A binder for this site on a predicted transcriptional regulator from Gammaproteobacteria had to solve a problem of mixed chemistry. Leucine, valine, methionine and proline lay among acidic and basic side chains, so nonpolar surface had to be covered without stranding charges away from water or a partner. All structures and binding outcomes described here came from computation, and none was measured.

Target sequence: MAINLSMKTKSELTPWEREYYLQQCVQELLQGQTSEGAILARLRKQILGMSQTDYATLVGLSRRTLSDIENDTGDQSLSVLNAAFKPFGLRMGLLPTHGHVLAGAIKALPEQDTTRAVNYFRR

Starting minibinder, 82 residues: PSEDEELEKRDEKDDADVAVYFAEMVFEQLGIDDEDFLEMIAQYSTAEQVVRAVDAYAKRTGNEELMALVKILYKAFGIKEN

Folding the sequences together gives this model.
Amino acid sequence: MAINLSMKTKSELTPWEREYYLQQCVQELLQGQTSEGAILARLRKQILGMSQTDYATLVGLSRRTLSDIENDTGDQSLSVLNAAFKPFGLRMGLLPTHGHVLAGAIKALPEQDTTRAVNYFRR
Amino acid sequence: PSEDEELEKRDEKDDADVAVYFAEMVFEQLGIDDEDFLEMIAQYSTAEQVVRAVDAYAKRTGNEELMALVKILYKAFGIKEN
């Protein structure tokens, strides 16, 4: 019987749901369905349950700068943007603008773990 | 049947890594240069271990700014202060 009460967040997400939620957010971004700022706000609220003020303080930004990033406004440096995403293991980077190039690059990556569900990975 | 347990352990370590990222960023903000300590906490398996170690560090060094930031870390990870 394993109980990990010390790791619960205010979002009430299980560990499985947090990884899945991050994957879903990145998929929406890659599909053009959302923005980097919207993803940051969702991850901050859903994964960490943390106010803008507290989050900004921990990552070394002003609350105003964080708010601008989350609303896709302002003119922040790459280092500021990377700091904002760092707690989620994300950083700014180059992606192909053509979907088939991106899809081809992703398909060519080695699989790391397929033990969860083979049927989910078949095409 | 350890596959689900491995995913849960990975998710716990992911939370620990987030806590370490916060500690590193806070140390940089405050100008605290202690790479040995940061390397030590990077080996911990849970966010609670990390946050309590940073708390002990803050108390040991008498760093009031770090003590205030540790309170945010407790809140962020749902850890009760002693």

The binder initially met the target through helices 1 and 4. Its F22, M25, V26, I72 and L73 gathered around target L58 and V59, while its R10, D15, E24 and K75 formed salt bridges with target E19, R18, K86 and D54, respectively. Each design was made from, and compared with, the best so far, called the incumbent.

## Design 1: F22W

The swap F22W, in binder helix 1, ranked lower than the start. Phenylalanine had nestled among target L48, M50, Y55, L58, V59 and P87, whereas the tryptophan variant could not be placed reliably. The larger indole probably fitted this nonpolar pocket poorly.

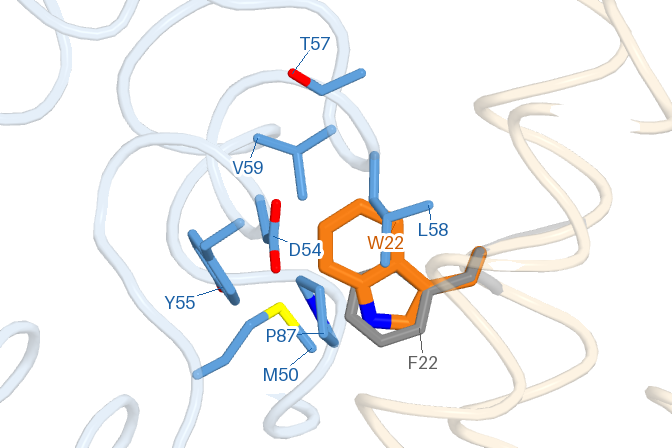
F22W overlaid on the earlier pose, with the old side chain gray, the new one orange and target residues, including M50, Y55 and L58, blue. Here and below, any dashes link polar atoms that lie close in one sampled model; only those that persist from model to model count as bonds in the text.

## Design 2: F77L

F77L, in helix 4, gave a poorer predicted binder. The phenylalanine had made no persistent contact with the target, yet its replacement left the binding mode uncertain. The contacts did not explain this, although the ring may have supported the binder's own fold.

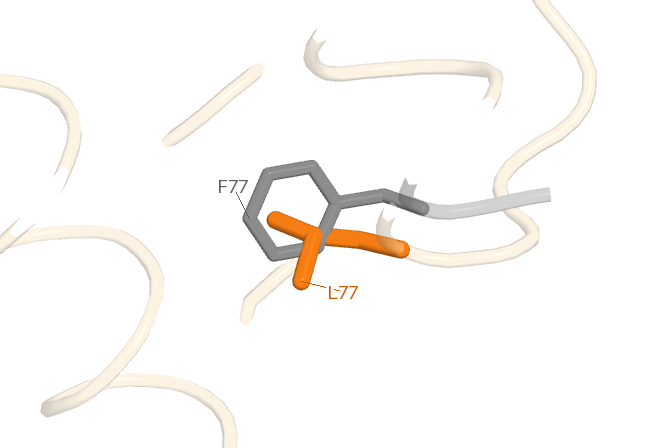
F77L, with no target residue near enough to be drawn.

## Design 3: M25F

M25F, in helix 1, brought a large predicted loss. Methionine had rested against target V59, A83 and K86, and no dependable complex emerged with phenylalanine. A rigid ring may have been unable to follow a surface that suited a flexible chain.

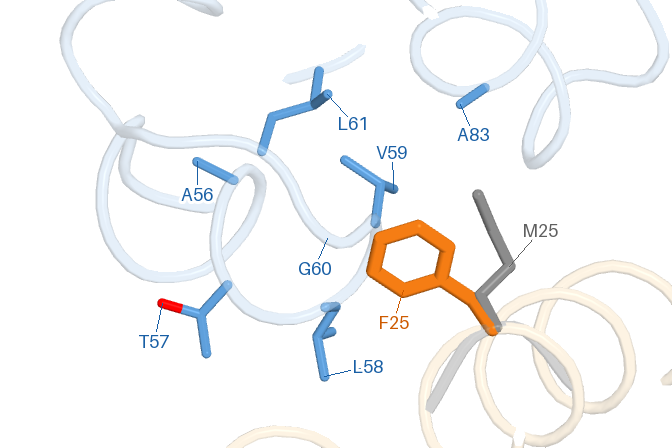
M25F overlaid on the earlier pose, near target V59, G60 and A83.

## Design 4: D15N

With D15N, in helix 1, the ranking was essentially unchanged, and the start remained the incumbent. A salt bridge to target R18 became a hydrogen bond to the same residue, suggesting that the negative charge added little here.

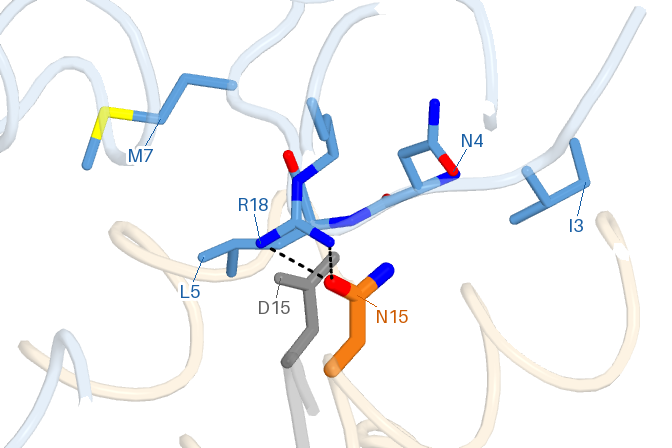
D15N beside target R18, L5 and M7.

## Design 5: F22K

F22K was predicted to weaken binding greatly. Without the ring that had filled the pocket around target Y55 and L58, the binder had no well-defined placement. Burying lysine's charge would probably have been costly, and together with the tryptophan result this suggested a pocket selective for both size and nonpolar character.

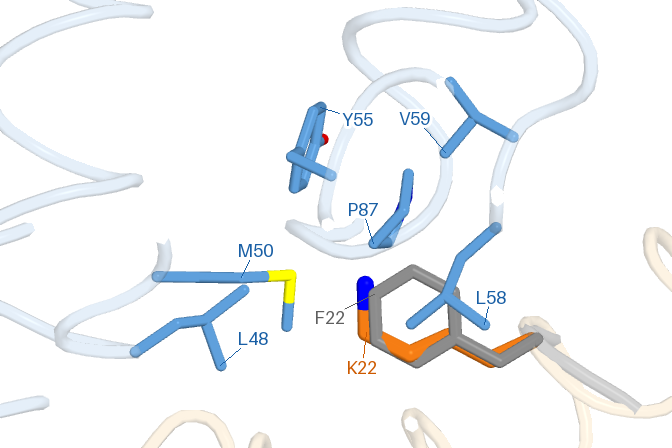
F22K overlaid on the earlier pose, among target L48, Y55, L58 and P87.

## Design 6: Q29L

Q29L, late in helix 1, ranked far worse. Glutamine had hydrogen-bonded to the backbone of target T57 and L58 and lain against G60. Leucine cannot form such bonds, which may explain why the variant found no convincing position on the target.

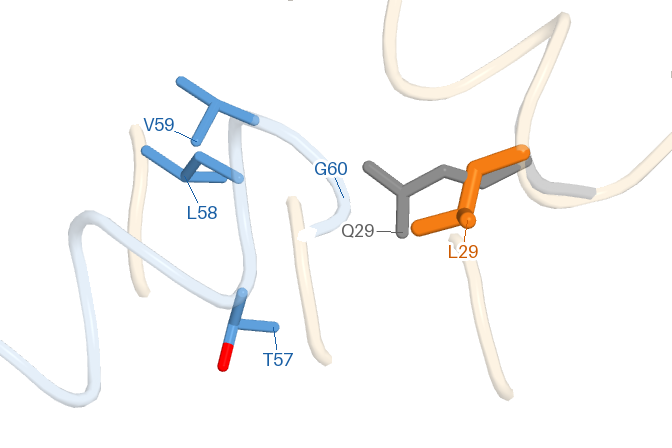
Q29L overlaid on the earlier pose, beside target T57, L58, V59 and G60.

## Design 7: D11Y

D11Y, in helix 1, produced a predicted gain and became the incumbent. Aspartate had touched target P15, while tyrosine reached both P15 and R18. Binder Y21 gained a hydrogen bond to the target A83 backbone, although binder M25 lost contact with A83 and Q29 lost its bond to target L58. Either the added packing or the removal of an acid near target E19 could have helped.

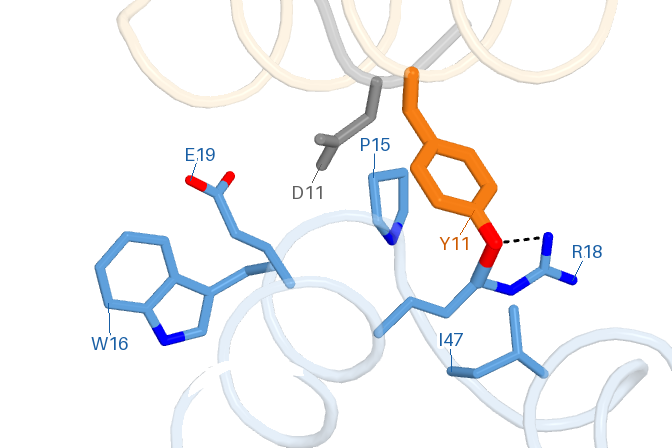
D11Y near target P15, R18 and E19.

## Design 8: R10Q/E24D

The helix 1 pair R10Q/E24D ranked lower and was dropped. Binder R10 had paired with target E19, despite lying near the like-charged target R116; glutamine rested on P15 instead. Binder E24 had no lasting contact in the incumbent, and aspartate only grazed target K86. The lost salt bridge was a plausible cause, but the binder also moved, and neither swap was tested alone.

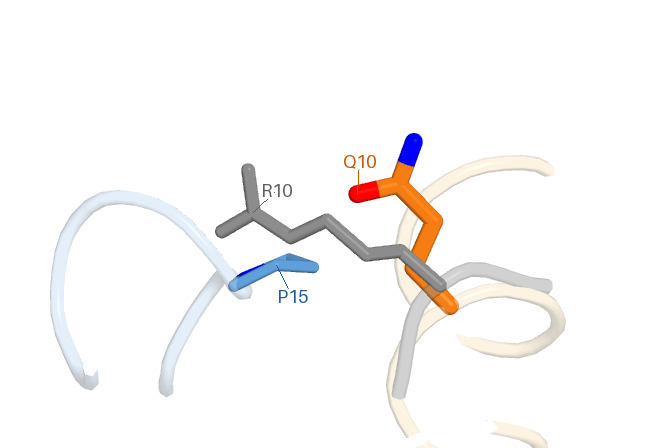
R10Q near target P15, with the old binder overlaid on the new pose.

## Design 9: D14F

D14F, in helix 1, was predicted to strengthen binding greatly and was carried forward. Aspartate had formed a salt bridge with target R116, whereas phenylalanine lay against R18, E19, L22 and I47. The binder shifted, its Y11 engaging target W16 and its L7 leaving P15 and W16. Covering L22, I47 and the aliphatic stems of the charged residues apparently outweighed the lost ion pair.

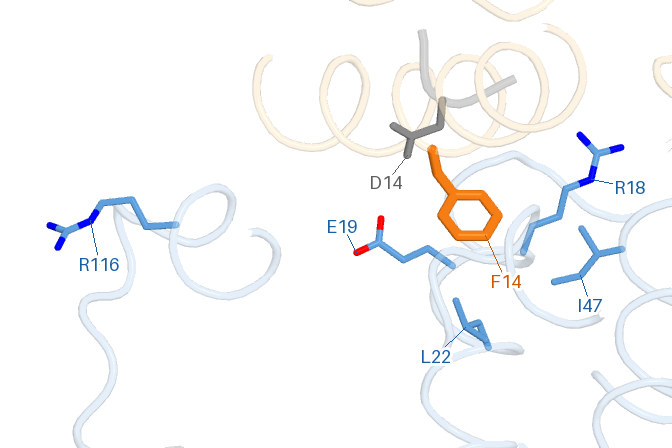
D14F with target R18, E19, L22, I47 and R116.

## Design 10: M25N

M25N made a far poorer predicted binder. Methionine had spanned target V59, A83, K86 and P87, but asparagine reached only V59. It was probably too short and too polar to cover this patch.

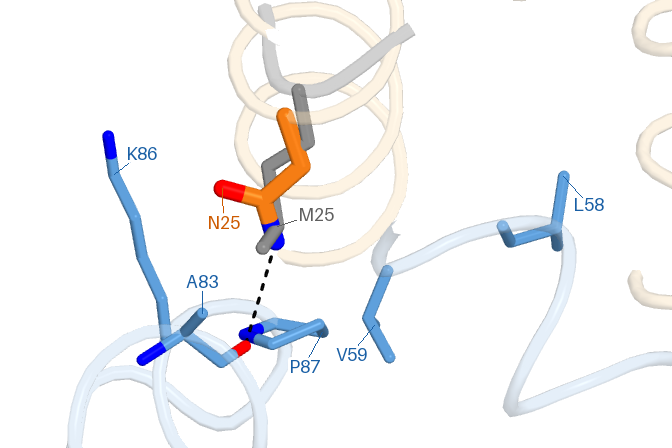
M25N facing target V59, A83, K86 and P87.

## Design 11: D15L/L69H

D15L/L69H ranked higher, and both swaps entered the incumbent. In helix 1, position 15 traded its salt bridge with target R18 for a glancing contact with I47. In helix 4, histidine settled against target L58, where leucine had only brushed T57 and L58. Meanwhile binder L7 gained contacts with target P15, W16 and E19 as Y11 left P15 and W16. Neither swap could be credited separately.

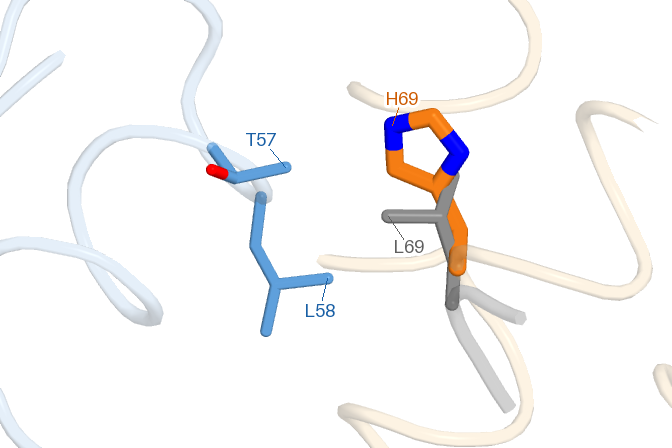
L69H beside target T57 and L58.

## Design 12: M25L

M25L ranked about level with the incumbent, so methionine stayed. Leucine preserved the contacts with target V59, A83, K86 and P87. Set against phenylalanine and asparagine, it suggested that the position called for a medium-sized aliphatic chain, with no special need for sulfur.

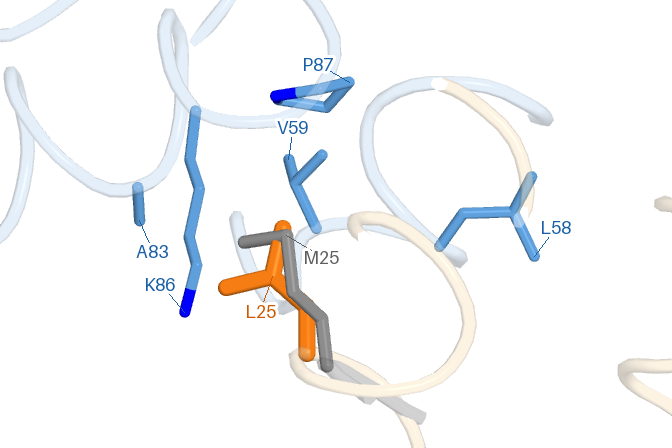
M25L facing target V59, A83, K86 and P87.

## Design 13: H69Y

H69Y made no appreciable difference to the ranking and was not kept. Histidine had leaned on target L58, whereas tyrosine leaned on T57, whose backbone also gained a hydrogen bond from binder Q29. This part of helix 4 seemed to accommodate either ring.

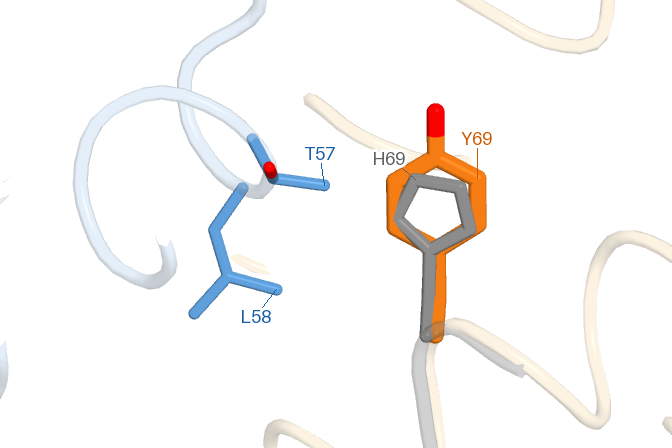
H69Y beside target T57 and L58.

## Design 14: M25Y/A76I

A large predicted loss followed M25Y/A76I. Binder M25 had covered the patch around target V59, and A76, in helix 4, had touched target M50. With both enlarged, no reliable arrangement was found. Tyrosine may have repeated the difficulty seen with M25F, but the effect of isoleucine remained unresolved.

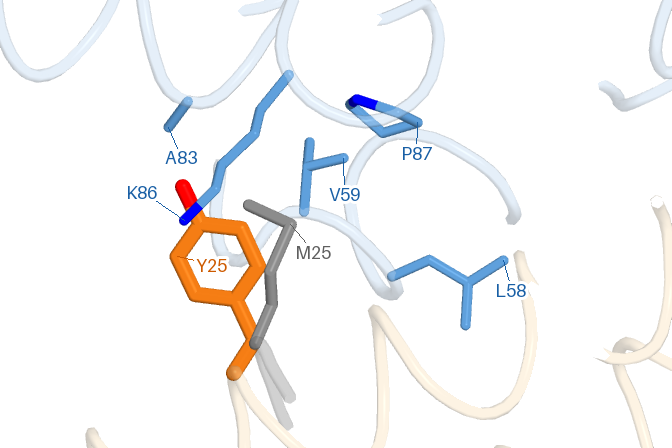
M25Y near target V59, A83, K86 and P87.

## Design 15: V18Y

V18Y, in helix 1, ranked far lower. Valine had touched target P87, and tyrosine extended this to I47, L48 and F88. However, the binder moved, its L7 and R10 losing their packing against target E19 and its E8 losing a salt bridge to R18. The bulky ring may have gained local contacts by displacing the helix.

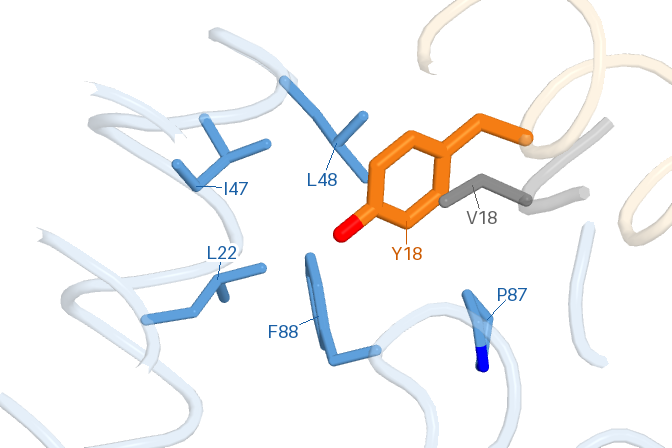
V18Y among target I47, L48, P87 and F88.

## Design 16: Y11G

Y11G ranked better and became the incumbent. Tyrosine had lain against target R18 and I47, while glycine merely skimmed P15, W16 and E19. Binder E8 gave up its salt bridge to target R18, instead hydrogen-bonding to T14 and the W16 backbone and resting against W16. Removing the side chain may have let the start of helix 1 settle differently. Since tyrosine had outranked aspartate and glycine now outranked tyrosine, the earlier gain may have owed more to losing the acid than to adding a ring.

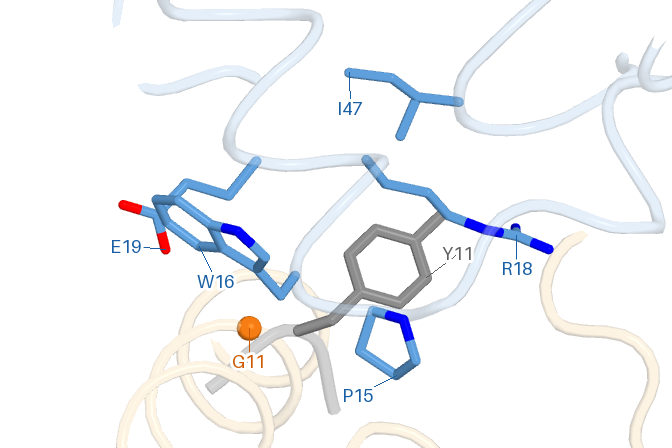
Y11G near target P15, W16, R18, E19 and I47.

## What the predictions favored

The best design overall was design 16, which carried D11G/D14F/D15L/L69H relative to the start. It ranked far higher than the start, and its interface was predicted with confidence.

Final sequence: PSEDEELEKRGEKFLADVAVYFAEMVFEQLGIDDEDFLEMIAQYSTAEQVVRAVDAYAKRTGNEELMAHVKILYKAFGIKEN

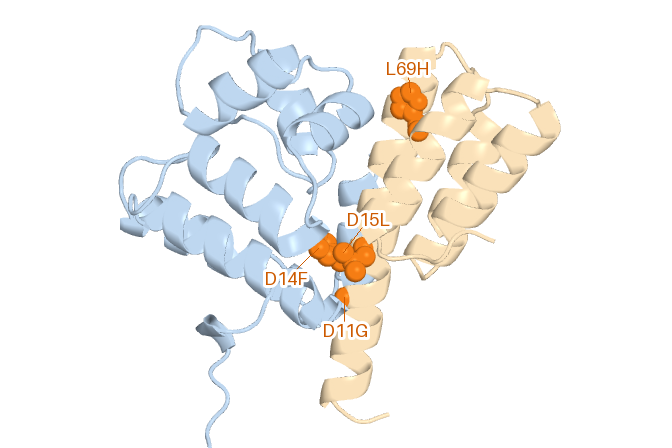
The final complex, with the target pale blue, the binder pale orange and the side chains that differ from the start as orange spheres.

The predictions favored a largely nonpolar face on binder helix 1, anchored by F14 against target L22 and I47 and by F22 in the pocket around Y55 and L58. Alongside these, they preferred compact valine at binder position 18, methionine or leucine at 25, and glutamine at 29 to bond with the target backbone. Glycine was favored at 11 once F14 and L15 were present, and position 15 needed no charge. Helix 4 lay along target D54, T57 and L58, accepted histidine or tyrosine at 69, and fared better with F77 retained. The case for keeping binder R10 and A76 was less direct, since each changed only in a pair.

The changes to avoid were tryptophan or lysine at binder position 22, an aromatic or short polar residue at 25, a bulky ring at 18, and a side chain unable to hydrogen-bond at 29.